Engineer: The target is the phosphonate transport system ATP-binding protein from Sinobacterium, and the binder is a 64-residue minibinder.

Target sequence: MRQPLLTLHIERLTQGGRAVLCDVDLKIYRGDHIAILGRSGAGKSTLLQRLQRCNSDEIALCPQRNGLVEALSSYNNIYMGGLDRHPWWYNLLNLLRPWARNRRQIGDICRLLGIEQQLLQSVDQLSGGQRQRVAIGRALYQDRPIFFGDEAVASVDPVQAKQLIDTIQQRHHSTVQVLHQRPLALACSNRIIGLKDGRICIDAPTDQLTIDDLTELYL
Starting binder sequence: SDEEEDEEMEAFYNRLKRLVKAGVGPPKLGNMMLAFLEYQMEQRREAAALASGDDDDDNVRISR

Analyst: Everything said here about structure or binding is computed; none of it has been measured.

Engineer: The first candidate changes binder Tyr39, on helix 2, to Thr. Is that likely to make the binder stickier toward the target?

Analyst: No, it is predicted to be less sticky. Tyr39 lies against target Val69, Met80 and Leu83, while Thr39 keeps only Met80. Binder Glu8 also loses Trp88. New polar contacts from binder Gln43 to the backbone of Met80 and from binder Asp57 to Arg50 don't make up for it. Probably Thr is too small to cover this greasy patch. Tyr39 stays in the parent sequence.

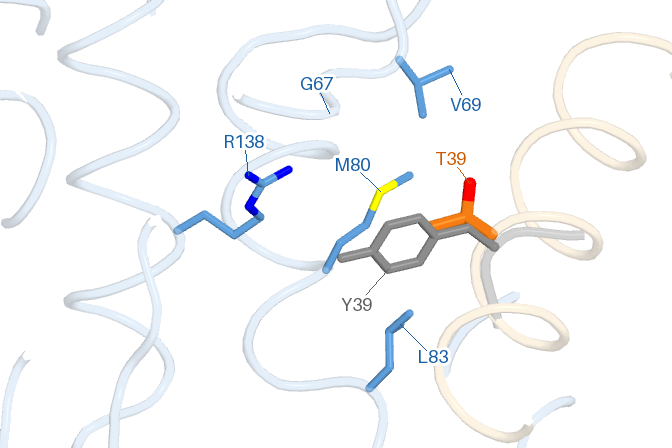
Tyr39 to Thr, with the old side chain in gray, the new one in orange, and target residues including Val69, Met80 and Leu83 in blue. Throughout, dashed lines are the polar contacts of just the one model drawn; the text counts only contacts that most of the models share.

Engineer: Next is Phe36 to Tyr, also on helix 2. Could you give me your verdict: a help, a hindrance, or neither?

Analyst: A hindrance, by prediction. Phe36 sits among target Leu72, Met80, Leu83, Asn91, Leu92 and Leu95. Tyr36 keeps all of these but Leu72 and adds a hydrogen bond to the backbone of Trp88. Elsewhere, though, binder Gln40 loses its hydrogen bond to Asn91, and Glu8 and Met33 each lose a contact. The likely reason is that a polar hydroxyl suits such oily surroundings poorly. Phe36 is kept.

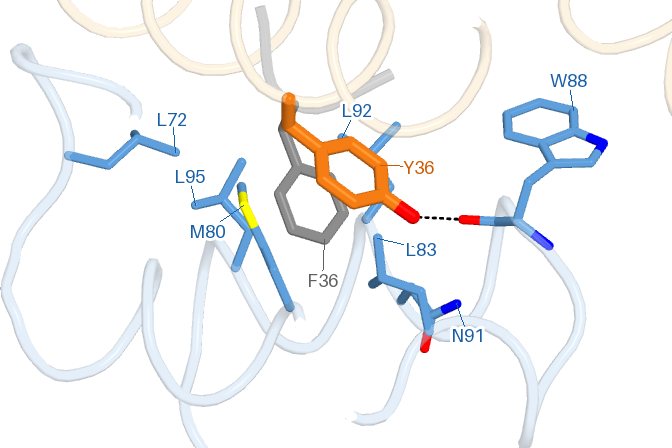
Phe36 to Tyr, shown with target residues including Leu72, Met80, Leu83 and Leu92.

Engineer: Moving to helix 1, does Phe12 to Ala make the binder stick better?

Analyst: No, the models expect worse binding. Phe12 rests on target Trp88 and Leu92; Ala12 still meets Trp88 but no longer reaches Leu92. Binder Glu5 gains a hydrogen bond to the backbone of Trp88, and Asp57 and Val60 pick up contacts with Leu13 and Ile10, yet the prediction still falls. Lost hydrophobic bulk is the plausible cause. The parent sequence is unchanged.

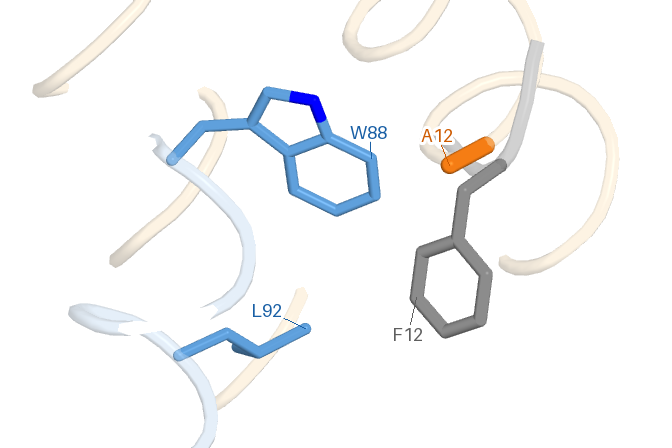
Phe12 to Ala, shown with target Trp88 and Leu92.

Engineer: How does Met32 to Phe, at helix 2, alter the interaction between binder and target?

Analyst: The interaction is diminished, according to the predictions. Met32 touches target Leu72, in a loop. Phe32 keeps that contact and adds Ala71, so the contacts alone don't explain the drop. Perhaps the bulkier aromatic ring is simply a poor fit here. Met32 remains.

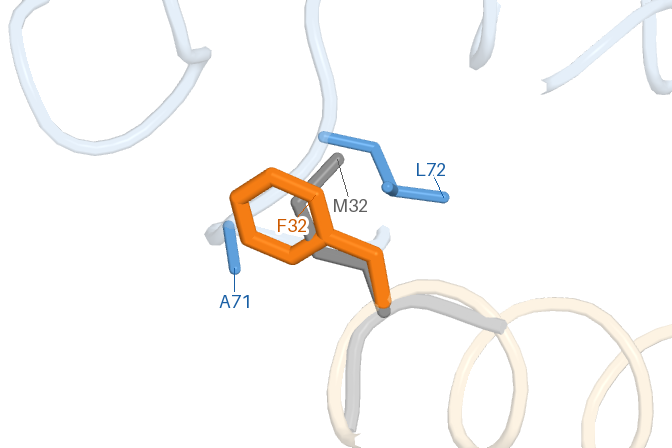
Met32 to Phe, shown with target Ala71 and Leu72.

Engineer: Back at position 12, in which direction does Phe12 to Trp push binding?

Analyst: Downward, and by a large margin in the predictions. Trp12 stays against target Trp88 but loses Leu92, just as Ala12 did. A new hydrogen bond from binder Glu5 to the backbone of Trp88 and a contact between binder Leu29 and Leu96 don't rescue it. With both a smaller and a larger side chain disfavored, Phe looks like the right size. It stays.

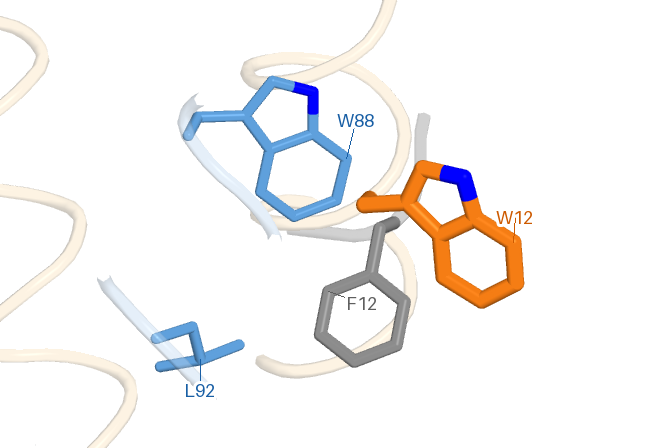
Phe12 to Trp, shown with target Trp88 and Leu92.

Engineer: The next candidate takes Arg61, on the binder's strand, to Leu. Does it push the affinity up or down?

Analyst: Neither direction, it seems; the predicted change is negligible. Arg61 has no lasting contact with the target, and Leu61 only grazes His9. Swapping a charged side chain for a greasy one probably matters little where so little is touched. The substitution is not carried forward.

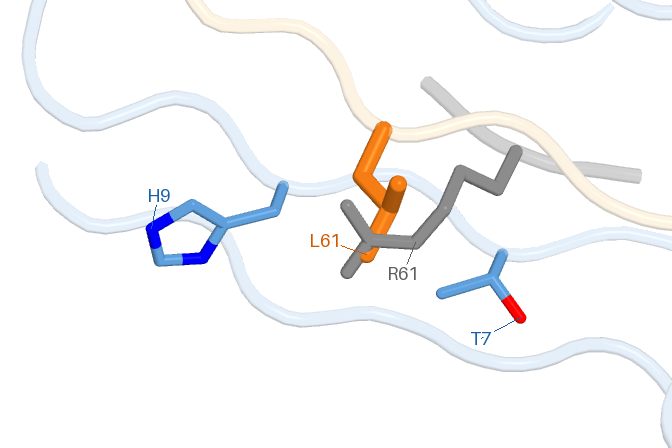
Arg61 to Leu, shown with target Thr7 and His9.

Engineer: And Arg64 to Val, at the very end of the binder: likely to be stickier?

Analyst: No, likely unchanged, as far as the models can tell. Neither Arg64 nor Val64 makes a steady contact with the target, which would explain why losing the charge has no clear effect. Arg64 stays.

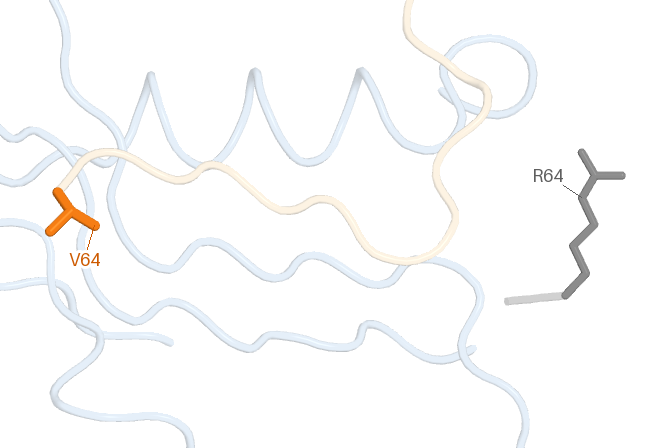
Arg64 to Val, with the old binder laid onto the new pose; no target residue is close enough to be drawn.

Engineer: What is your verdict on Gln40 to Ile, in the middle of helix 2?

Analyst: A hindrance, the predictions say. Gln40 touches target Leu83 and Trp88 and hydrogen-bonds to Asn91. Ile40 just brushes Leu83, and binder Glu8 loses Trp88 as well. Ile cannot form a side-chain hydrogen bond, so the lost link to Asn91 is a reasonable explanation. Gln40 is retained.

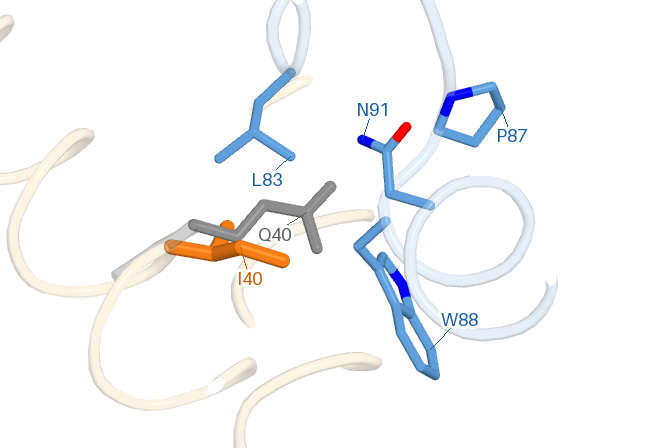
Gln40 to Ile, shown with target Leu83, Pro87, Trp88 and Asn91.

Engineer: On helix 1, does Glu5 to Asp improve binding?

Analyst: No, predicted binding stays roughly where it was. Glu5 lies against target Pro87 and Trp88; the shorter Asp5 has only a light touch on Trp88. The negative charge is preserved, which may be why so little changes. Glu5 remains in the parent sequence.

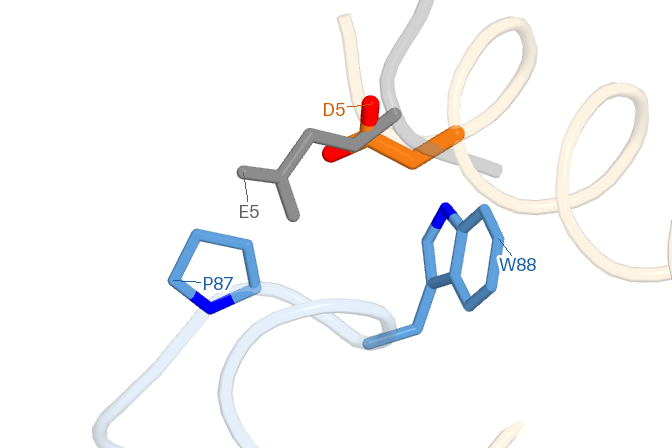
Glu5 to Asp, shown with target Pro87 and Trp88.

Engineer: The same position again, now Glu5 to Phe. How does that alter the interaction?

Analyst: It is strongly diminished in the predictions. Phe5 still covers target Pro87 and Trp88, and binder Leu29 gains Leu96, while binder Phe36 loses Leu72. Those contacts don't account for so large a fall. Since Asp is tolerated here, losing the negative charge may be part of it. Glu5 stays.

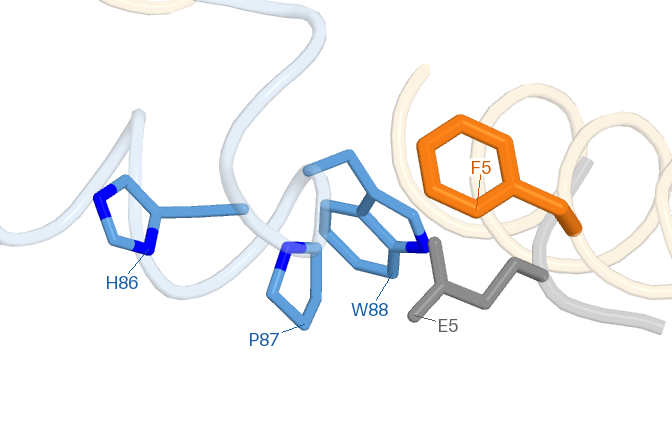
Glu5 to Phe, shown with target His86, Pro87 and Trp88.

Engineer: Which way does Met9 to Gln, also on helix 1, push binding?

Analyst: Upward, in the predictions. Met9 rests on target Trp88, and so does Gln9. The difference appears nearby, where binder Gln40 gains a hydrogen bond to the backbone of Trp88 while keeping the one to Asn91. A polar side chain may suit the edge of this Trp better than an oily one. Gln9 is carried forward into a new parent sequence.

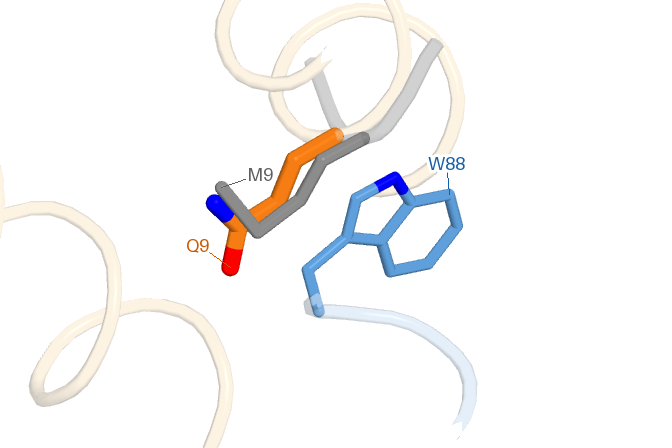
Met9 to Gln, shown with target Trp88.

Engineer: With Gln9 in place, does Met32 to Gln send the affinity up or down?

Analyst: Up, by prediction. Like Met32, Gln32 touches target Leu72, but its side chain also hydrogen-bonds to the backbone of Ala71. Phe32 reached Ala71 too, without a hydrogen bond, and was disfavored. Polarity therefore seems to matter more here than added bulk. Gln32 joins Gln9 in the parent sequence.

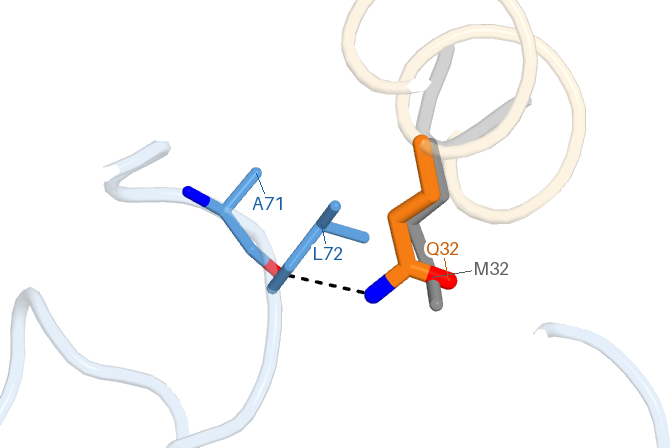
Met32 to Gln, shown with target Ala71 and Leu72.

Engineer: On that updated parent, is Gln40 to Ala likely to be stickier?

Analyst: No, likely less sticky, according to the models. Gln40 now has hydrogen bonds to both Asn91 and the backbone of Trp88, besides touching Leu83 and Trp88. Ala40 is left with a faint contact on Leu83. As with Ile40, the side chain can't hydrogen-bond, which probably accounts for the loss. Gln40 stays.

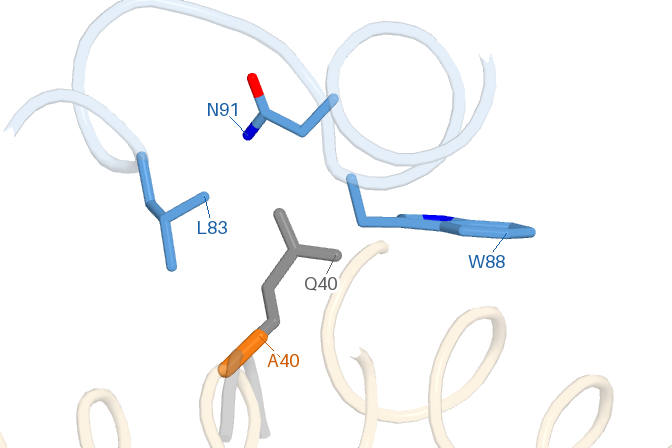
Gln40 to Ala, shown with target Leu83, Trp88 and Asn91.

Engineer: Asn14 to Arg, on helix 1: a help, a hindrance, or neither?

Analyst: Neither, really, in the predictions. Asn14 has no steady contact with the target, and Arg14 finds none despite its length and positive charge. A side chain that doesn't engage the target would be expected to have little effect. Asn14 is kept.

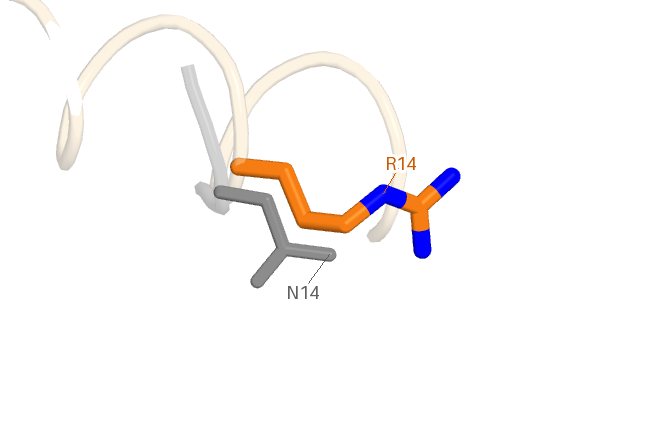
Asn14 to Arg; no target residue is close enough to be drawn.

Engineer: In the binder's acidic loop, does Asp56 to Pro make it stick better?

Analyst: No, predicted binding holds about level. Asp56 makes no steady contact, and Pro56 merely skims target Arg50 and Arg53. Losing one negative charge may matter little with other Asp residues alongside. Asp56 stays.

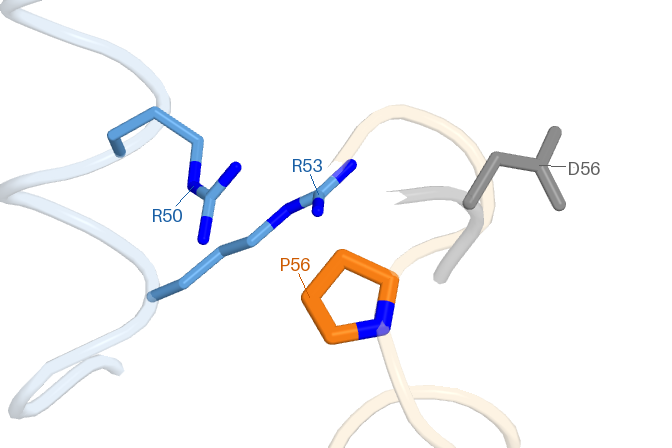
Asp56 to Pro, with the old binder laid onto the new pose, shown with target Arg50 and Arg53.

Engineer: In the same loop, how does Asp54 to Glu alter the interaction?

Analyst: It leaves the predicted interaction essentially unaltered. Neither Asp54 nor the longer Glu54 makes a steady contact with the target, and the charge is the same. The parent sequence is unchanged.

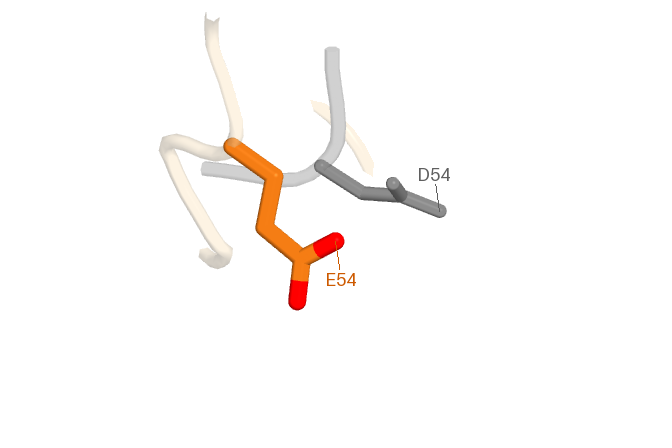
Asp54 to Glu; no target residue is close enough to be drawn.

Engineer: In which direction does Leu50 to Ile, near the end of helix 2, push binding?

Analyst: Nowhere much; the prediction stays put. Leu50 lies against target Arg53, whereas Ile50 loses that and lightly meets Ser56. The two side chains are similar in size and greasiness, which may be why the swap is neutral. Leu50 stays.

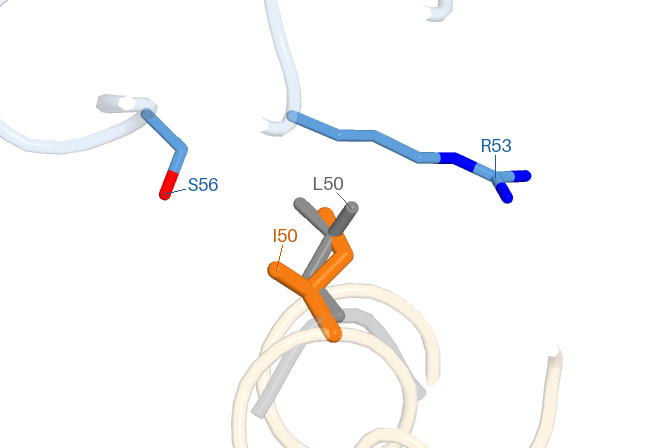
Leu50 to Ile, shown with target Arg53 and Ser56.

Engineer: Which design is the overall best, then?

Analyst: The one carrying Met9 to Gln and Met32 to Gln, predicted to bind better than the starting design.

Final binder sequence: SDEEEDEEQEAFYNRLKRLVKAGVGPPKLGNQMLAFLEYQMEQRREAAALASGDDDDDNVRISR

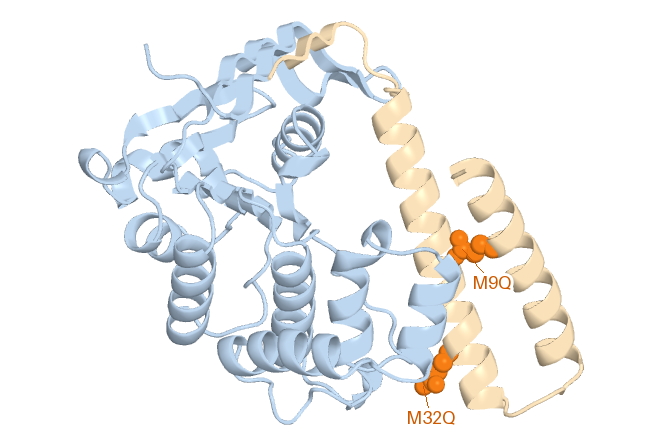
The whole final complex, with the target in pale blue, the binder in pale orange, and the side chains that differ from the start as orange spheres.

Engineer: What does this target want from a binder?

Analyst: The predictions favor a greasy core with polar contacts around it. At the core, Phe36 reaches target Leu72, Met80, Leu83, Leu92 and Leu95, and adding a hydroxyl is disfavored. Phe12 should stay Phe, as both Ala and Trp lose Leu92. Tyr39 needs more bulk than Thr offers, to cover Val69, Met80 and Leu83.

Around that core, position 40 wants a side chain that can hydrogen-bond to Asn91 and the backbone of Trp88; Ile and Ala both fail. Gln is favored over Met at position 9, beside Trp88, and at position 32, where it reaches the backbone of Ala71. Avoid Phe at 32, and at position 5, where an acidic residue is the safer choice.

Asp55 and Asp57 form modelled salt bridges with target Arg50, and Asp55 also with Arg53, so keeping acid there seems sensible, though neither was varied. Positions 14, 54, 56, 61 and 64 tolerated the single changes tried, as did 50 with a similar greasy residue, so they look like poor places to seek large gains.